# Substitutions in a minibinder against an acidic surface of RecX

A surface crowded with aspartate and glutamate is costly to cover, because each carboxylate that loses water needs another interaction in return. The site considered here, on the regulatory protein RecX of Haemophilus influenzae, mixes such groups with arginines and with aromatic and aliphatic side chains, so a binder must accommodate charged and nonpolar neighbours together. All structures here are models, and every effect on binding is computed rather than measured.

Target sequence: MSSLAFNYIVNLLSRREYSEFELRNKMQEKNFSEEEIDEALSRCQAKNWQSDRRFSENYLNSRVQKGYGVGRIRQELRQLKGVSSDIIDEVLMESEIDWYEMAENLLRKKFPNYNEQQTPKMKQKIWQYMLSHGFRSDEFADLIGQNQSEWD

Starting binder sequence: SVKETLKAVLKILKQRAKDWAKKNPEISRYFKKIRRRGKALADKASGSEEILRELVEILSEAVAAKTEEELKKLAKKLLKLEKKEARWAKSQ

Predicted starting complex, target first:
């Protein structure tokens, strides 16, 4: 009985990394009991076959390459993947990602004319796009003509 | 004051970006990025003289940079200071 749950989870993990939350959902969909799920997960975690930290590191790198900023990735890890805030904070703290460079790269790819004269409508479109991808305004505002600063 | 020194060094970095614009656009871009990040960090860290002094040190070293490699190393130092600011801000 517990070997069916363990074999199911091992088969999933042999194909890719999963978060614990994702695995619990898949096992619940297969009608395994909470006791069976807890036992199977505990066995995999003891062997380090499943790790929310390793999952989060892989997820972070994948989403950065797709052009997403820190705010969106935090939200996805917390809300969609069920990873604890402590793990998310540690993974982000240990990363060496330059979010300002990532914001500039996305801008150049999506709006190649962003540094030319822009209409108010175009500036709002760029702002909405960058914010929806999870970038902070200080990471991109100067690039689109926001010139006001007490440091100027 | 540290804030007066910070304003001065940010102004010099602006000129460095202009100086490099035609000769090496990548170095110019790095100067612009470091200045942009420095301004943002200065705003966030206005209540921490310690962080502002560390920022001045990094930016002053950037003023003397002549290569992309030097600027990349300083960008890493700036990243560490940004993380220090984030931890300090959470404790407030």
């Amino acid at each position: 009985m517990s070997s069916l749950a363990f074999n199911y989870i091992v088969n999933l993990l042999s194909r890719r990394e999963y978060s614990e939350f994702e695995l619990r959902n898949k096992m619940q969909e297969k009608n395994f009991s909470e006791e069976e799920i807890d036992e199977a997960l505990s066995r995999c975690q003891a062997k380090n076959w499943q790790s929310d930290r390793r999952f989060s590191e892989n997820y972070l790198n994948s989403r950065v390459q797709k052009g997403y900023g820190v705010g969106r990735i935090r939200q996805e890890l917390r809300q969609l993947k069920g990873v604890s805030s402590d793990i998310i904070d540690e993974v982000l703290m240990e990363s060496e990602i330059d979010w300002y460079e990532m914001a500039e790269n996305l801008l150049r790819k999506k709006f190649p004319n962003y540094n030319e004269q822009q209409t108010p409508k175009m500036k709002q479109k760029i702002w909405q796009y960058m914010l929806s991808h999870g970038f902070r305004s200080d990471e991109f505002a100067d690039l689109i003509g926001q010139n006001q600063s007490e440091w100027d | 004051s540290v804030k007066e020194t910070l304003k001065a060094v940010l102004k010099i970095l602006k000129q460095r970006a202009k100086d490099w614009a035609k000769k090496n656009p990548e170095i110019s871009r790095y100067f612009k990025k470091i200045r942009r990040r420095g301004k943002a960090l200065a705003d966030k860290a206005s209540g921490s003289e310690e962080i502002l002094r560390e920022l001045v040190e990094i930016l002053s070293e950037a003023v003397a940079a002549k290569t992309e490699e030097e600027l990349k190393k300083l960008a890493k130092k700036l990243l560490k200071l940004e993380k220090k600011e984030a931890r300090w801000a959470k404790s407030q």

The starting binder is a helical, 92-residue protein with no reliably modelled position on RecX. Each mutant is made from the best design so far and compared with it.

## Arg36Glu and Asp43Lys

The complex between RecX and the binder bearing Arg36Glu and Asp43Lys is predicted to be looser than the starting complex. The substitutions reverse two charges on helix 2 in opposite directions. Neither design docks convincingly, so contacts cannot explain the result, and the pair is discarded.

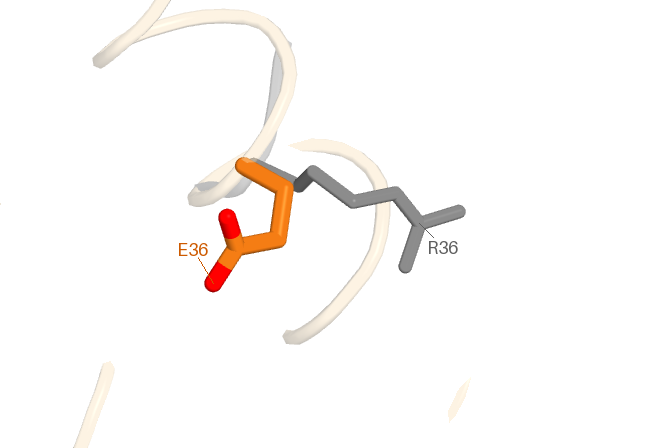
Arg36Glu, with the old binder laid onto the new pose and no target residue close enough to draw; close-ups show old side chains in gray, new ones in orange and target residues in blue. In every panel, a dashed line is a polar contact in that particular model; the description keeps to bonds found in a majority of the models.

## Asp43Lys

Asp43Lys alone seems to diminish predicted affinity. A short acid becomes a long base, and the binder's placement remains uncertain. Because this substitution is unfavorable by itself, the preceding mutant says little about Arg36Glu. The binder keeps Asp43.

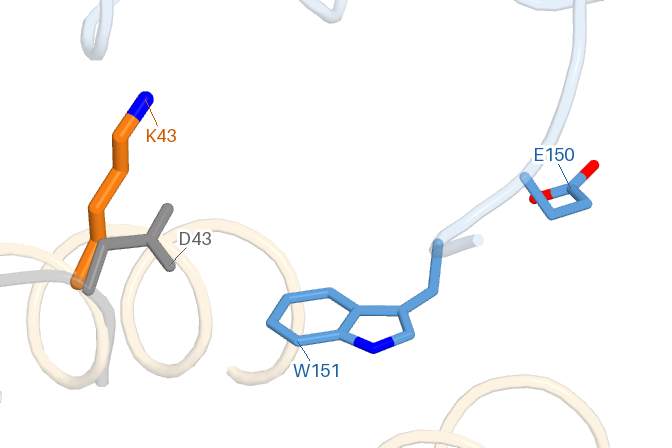
Asp43Lys with target residues Glu150 and Trp151.

## Arg87Gln and Lys90Phe

The Arg87Gln, Lys90Phe mutant is expected to bind less tightly than the starting design. Helix 4 loses two positive charges, which could reduce attraction to an acidic target, although there is no dependable pose to support that inference. Neither substitution is kept.

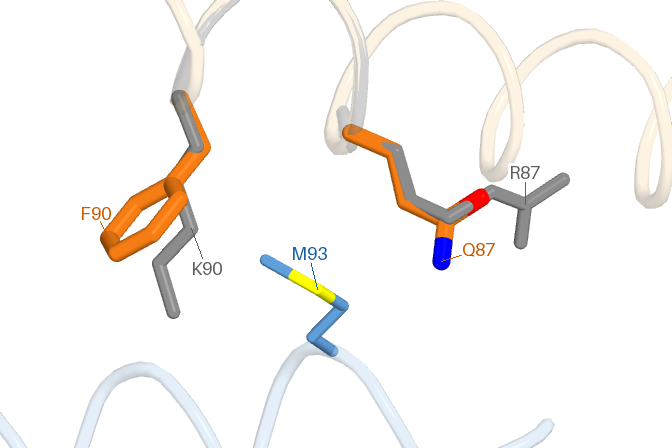
Arg87Gln and Lys90Phe with target Met93, the old binder laid onto the new pose.

## Lys33Arg, Ser46Gln and Ala75Asn

With Lys33Arg, Ser46Gln and Ala75Asn, the modelled complex is likely about as tight as the starting one. The substitutions preserve charge on helix 2 and add amides to a loop and to helix 4. No clear binding mode emerges, and the starting design stays in place.

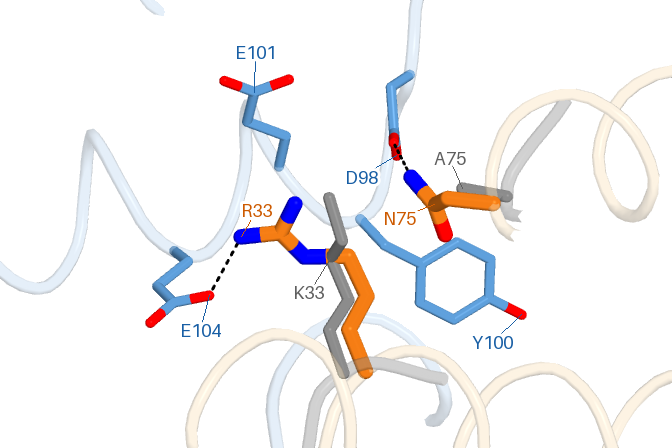
Lys33Arg and Ala75Asn with target Asp98, Tyr100, Glu101 and Glu104.

## Leu6Ala and Arg29Asp

Leu6Ala with Arg29Asp appears to lower computed affinity. The first shortens a hydrophobic side chain on helix 1, and the second makes a basic position on helix 2 acidic. Either could be responsible, and the docking is too uncertain to distinguish them. Both are dropped.

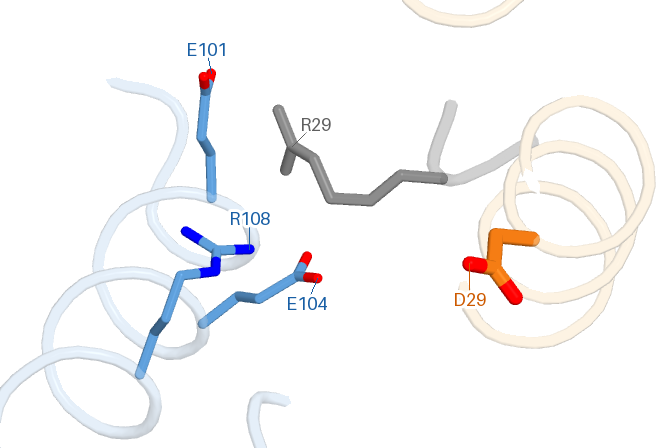
Arg29Asp with target Glu101, Glu104 and Arg108.

## Lys33Arg

The Lys33Arg mutant is predicted to bind less tightly than the starting design and is not retained. A flat guanidinium replaces an amine of the same charge, and no trustworthy contacts explain the loss. The earlier neutral result suggests that Ser46Gln, Ala75Asn or both offset this cost.

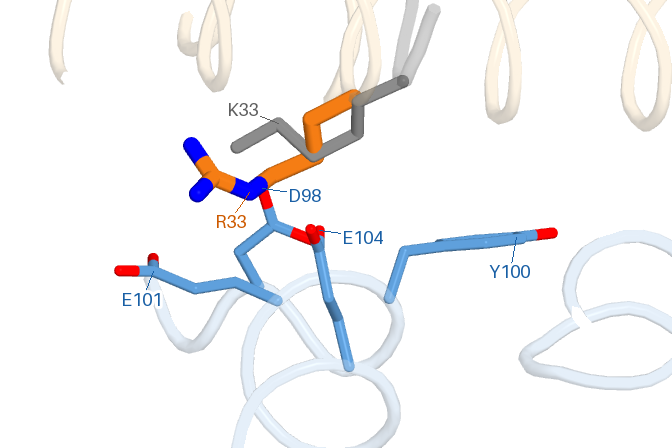
Lys33Arg with target Asp98, Tyr100, Glu101 and Glu104.

## Leu10Gln and Asp43His

The complex containing Leu10Gln and Asp43His is expected to be looser than the starting one. Helix 1 exchanges a hydrophobic group for an amide, while helix 2 exchanges a carboxylate for a larger imidazole. The pose and the cause both remain unresolved, and the pair is set aside.

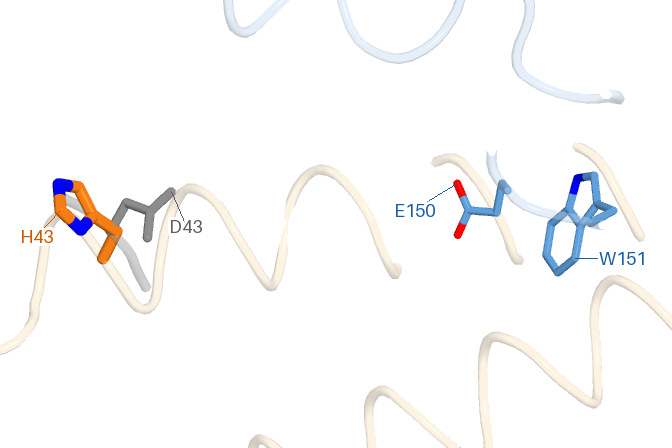
Asp43His with target Glu150 and Trp151.

## Leu10Lys and Lys83Pro

Leu10Lys with Lys83Pro seems to weaken predicted binding. There is again no reliable pose, but both could disturb the binder itself: lysine puts charge at a hydrophobic position, and proline lacks the backbone NH that helix 4 uses for hydrogen bonding. The starting design remains the best so far.

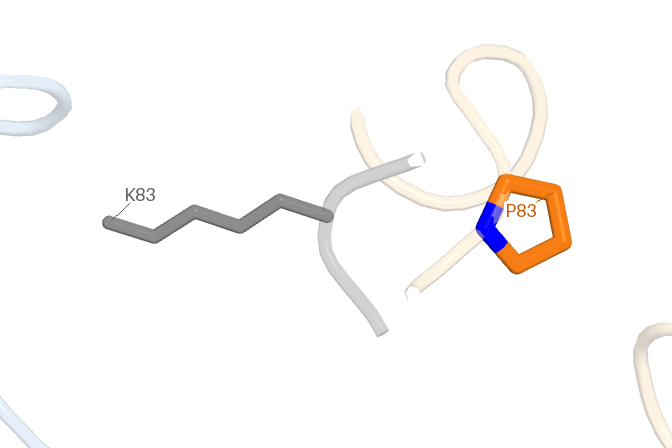
Lys83Pro, with the old binder laid onto the new pose and no target residue near enough to draw.

## Arg16Glu, Asp43Ser and Ala86Gln

The Arg16Glu, Asp43Ser, Ala86Gln mutant is predicted to bind more tightly than the starting design. It adopts a defined pose in which binder Gln86, on helix 4, rests against target Met93. Binder Glu16 on helix 1 and Ser43 on helix 2 make no persistent contact with RecX. The new packing may help, as may removing a carboxylate from helix 2, but no substitution can be credited individually. All three are carried forward.

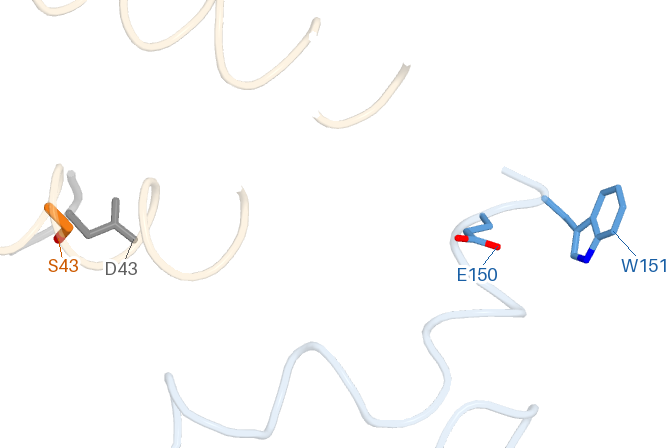
Asp43Ser with target Glu150 and Trp151.

## Lys18Glu

The complex bearing Lys18Glu is modelled as far tighter than that of the best design so far. Binder Lys18, on helix 1, only grazes target Glu150, and its replacement has no lasting target contact. The gains lie earlier in the helix, where binder Lys3, Leu6 and Lys7 now lie against target Trp151. The charge reversal may let helix 1 settle differently, covering the indole with leucine and the aliphatic stems of the lysines. Lys18Glu is kept.

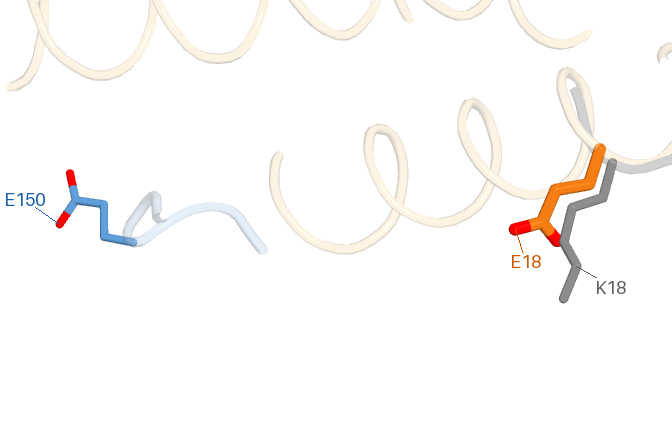
Lys18Glu with target Glu150.

## Lys33Arg and Ala75Asn

Lys33Arg with Ala75Asn seems to enhance predicted affinity greatly. Binder Lys33 lies against target Asp98 and Tyr100 and forms salt bridges with Asp98 and Glu101. Arg33 instead bridges target Asp98 and Glu104 while packing against Tyr100 and Glu101. On helix 4, binder Asn75 hydrogen-bonds to target Asp98, where alanine had no stable contact.

Neighbours on helix 2 also adjust. Binder Arg35 gains a salt bridge to target Asp142, and binder Arg36 gains packing against target Glu104 and a hydrogen bond to the Glu139 backbone. Binder Arg29 loses its contacts with target Glu101 and Glu104.

Since Lys33Arg alone is unfavorable in the starting design, and the pair is neutral there alongside Ser46Gln, the benefit probably depends on the pose established since. Both substitutions are carried forward.

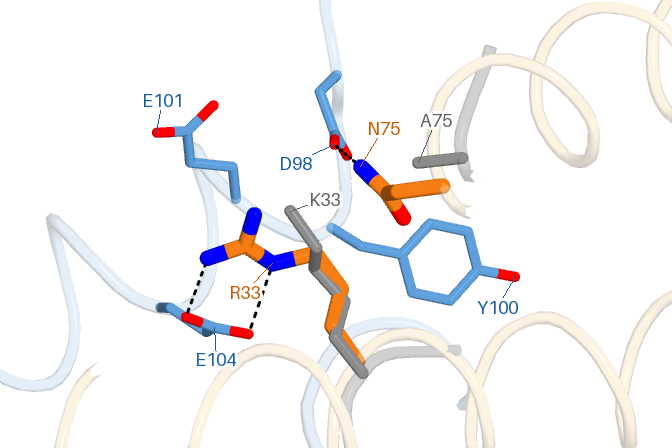
Lys33Arg and Ala75Asn with target Asp98, Tyr100, Glu101 and Glu104.

## Lys44Arg

The Lys44Arg mutant is expected to bind about as tightly as the best design so far. On helix 2, arginine adds a salt bridge to target Asp138 but, like lysine, sits near the positive charge of target Arg136. The new ion pair may barely repay its desolvation. The binder keeps Lys44.

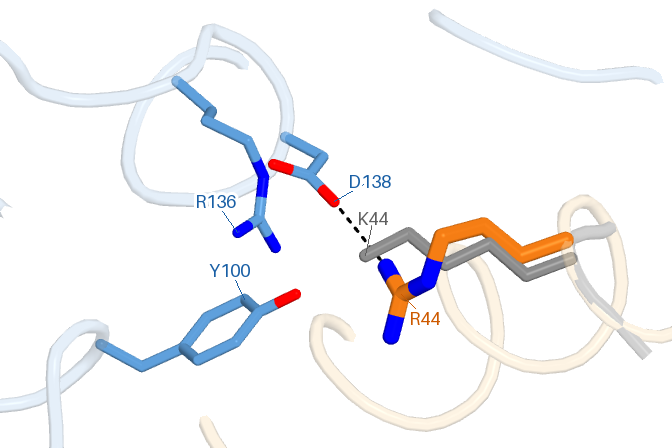
Lys44Arg with target Tyr100, Arg136 and Asp138.

## Lys7Arg, Arg36His and Ala42Val

The complex bearing Lys7Arg, Arg36His and Ala42Val is predicted to be far looser than that of the best design so far. Binder Arg36 packs against target Tyr100, Glu104, Asp142 and Leu143, pairs with the charge of Glu104 and hydrogen-bonds to the Glu139 backbone. The shorter, mostly neutral histidine retains much of this packing but loses Glu104 and bonds to the target Asp138 backbone instead. The salt bridge from binder Arg35 to target Asp142 also disappears.

Binder positions 7 and 42 still touch target Trp151, but binder Lys3 and Leu6 no longer do, perhaps because the bulkier replacements crowd the ring. Either region could account for the decline, and none of the substitutions is kept.

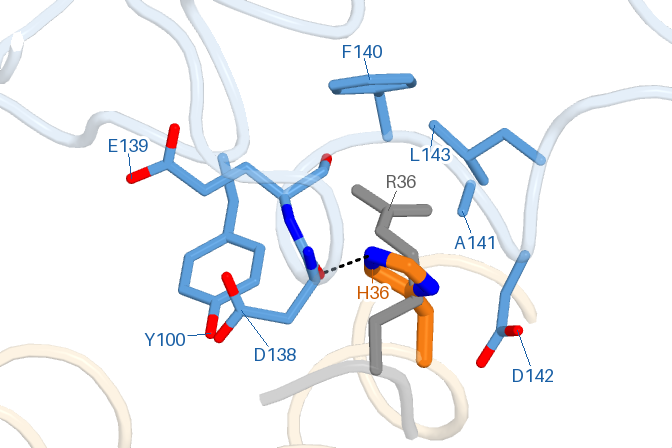
Arg36His with target Tyr100 and Asp138 through Leu143.

## Ser1Gly, Ser46Gln and Arg87Leu

Together, Ser1Gly, Ser46Gln and Arg87Leu appear to diminish computed affinity sharply. Binder loop positions 1 and 46 have no consistent target contact before or after, and binder Leu87 meets target Met93 as arginine does, so local contacts do not explain the result. Elsewhere, binder Lys3, Leu6 and Lys7 leave target Trp151. New salt bridges, from binder Lys14 to target Asp152 and binder Lys44 to target Asp138, apparently cannot replace that packing. The mutant is discarded.

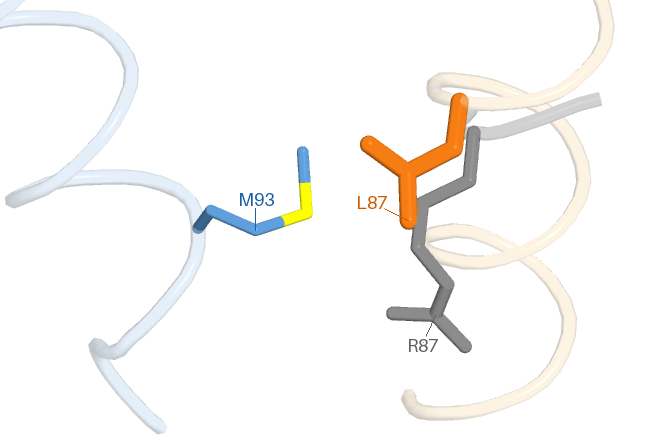
Arg87Leu with target Met93.

## Lys44Arg, Ser46Gln and Val56Glu

The Lys44Arg, Ser46Gln, Val56Glu mutant is predicted to bind about as tightly as the best design so far. Binder Arg44 again pairs with target Asp138 while remaining near Arg136. Unlike the serine it replaces, binder Gln46 hydrogen-bonds to target Glu150 and leans on Trp151. Position 56, on binder helix 3, stays out of the interface. The added contacts may be worth little or may be offset by Val56Glu, and the substitutions are not adopted.

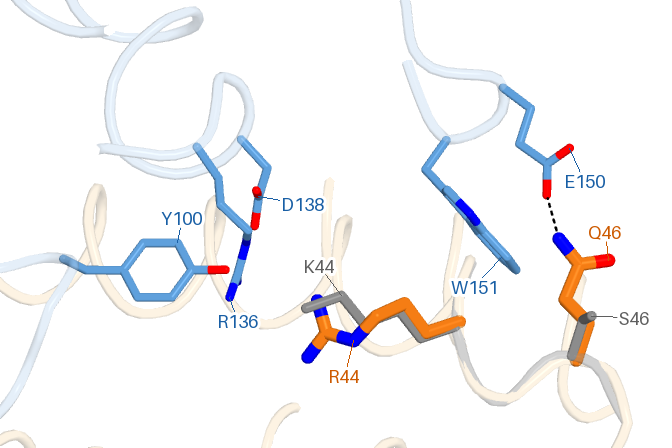
Lys44Arg and Ser46Gln with target Tyr100, Arg136, Asp138, Glu150 and Trp151.

## Arg36Glu and Ser43Arg

With Arg36Glu and Ser43Arg, the complex is expected to be far looser than that of the best design so far. Binder Glu36 touches target Asp142 and hydrogen-bonds to Asn147, but gives up Tyr100, Glu104, Glu139 and Leu143 and brings negative charge close to Asp142 and Asp152. Binder Arg35 and Lys39 both lose their salt bridges to target Asp142.

Binder Ser43, which by now hydrogen-bonds to target Trp151, becomes an arginine that only brushes Trp151 and Asp138. Binder Arg29 regains target Glu104, and binder Arg33 trades packing against target Glu101 for a hydrogen bond to the Tyr100 backbone. Charge repulsion and the lost serine bond plausibly both contribute, and neither substitution is kept.

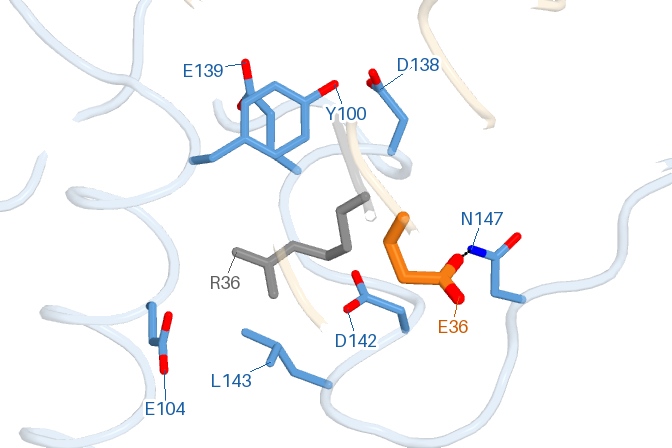
Arg36Glu with target Tyr100, Glu104, Asp138, Glu139, Asp142, Leu143 and Asn147.

## Arg16Glu, Lys18Glu, Lys33Arg, Asp43Ser, Ala75Asn and Ala86Gln combined

The best design overall carries these six substitutions. Its interface is modelled with confidence, and it is predicted to bind far more tightly than the starting design.

Final binder sequence: SVKETLKAVLKILKQEAEDWAKKNPEISRYFKRIRRRGKALASKASGSEEILRELVEILSEAVAAKTEEELKKLNKKLLKLEKKEQRWAKSQ

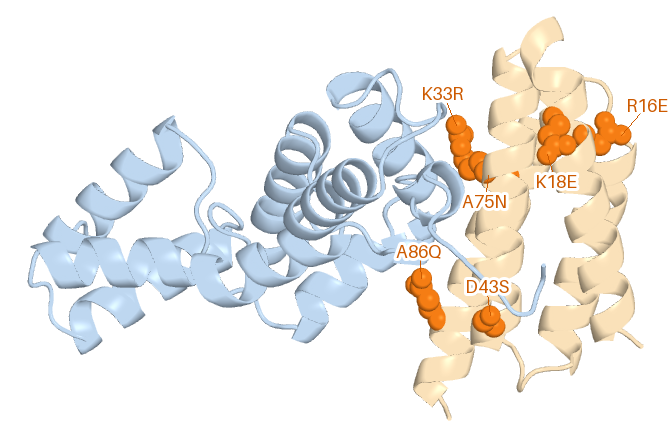
The final complex, with the target in pale blue, the binder in pale orange and side chains that differ from the start as orange spheres.

Against this site, the predictions favor long basic side chains on binder helix 2. Arg33, Arg36 and Arg37 pack against target Tyr100 and between them pair with Asp98 and Glu104, while binder Arg35 and Lys39 pair with target Asp142 and Asp152. Helix 4 extends the interface: binder Asn75 offers an amide and Leu79 a packing surface to target Asp98, the long side chains of binder Lys83 and Arg87 cover target Met93, and binder Lys90 pairs with target Asp89.

The predictions also favor enclosing target Trp151 with aliphatic surface from binder Lys3, Leu6, Lys7, Leu10, Lys39 and Ala42, with a small hydrogen-bonding residue at position 43. They disfavor mutants that shorten or reverse the charge of binder Arg36, put a bulky residue at position 43, or pull helix 1 away from the tryptophan, although most of this evidence comes from combined substitutions. Extra contacts from binder positions 44 and 46 bring no predicted gain, so the priority is to preserve the basic face of helix 2 and the packing around target Trp151.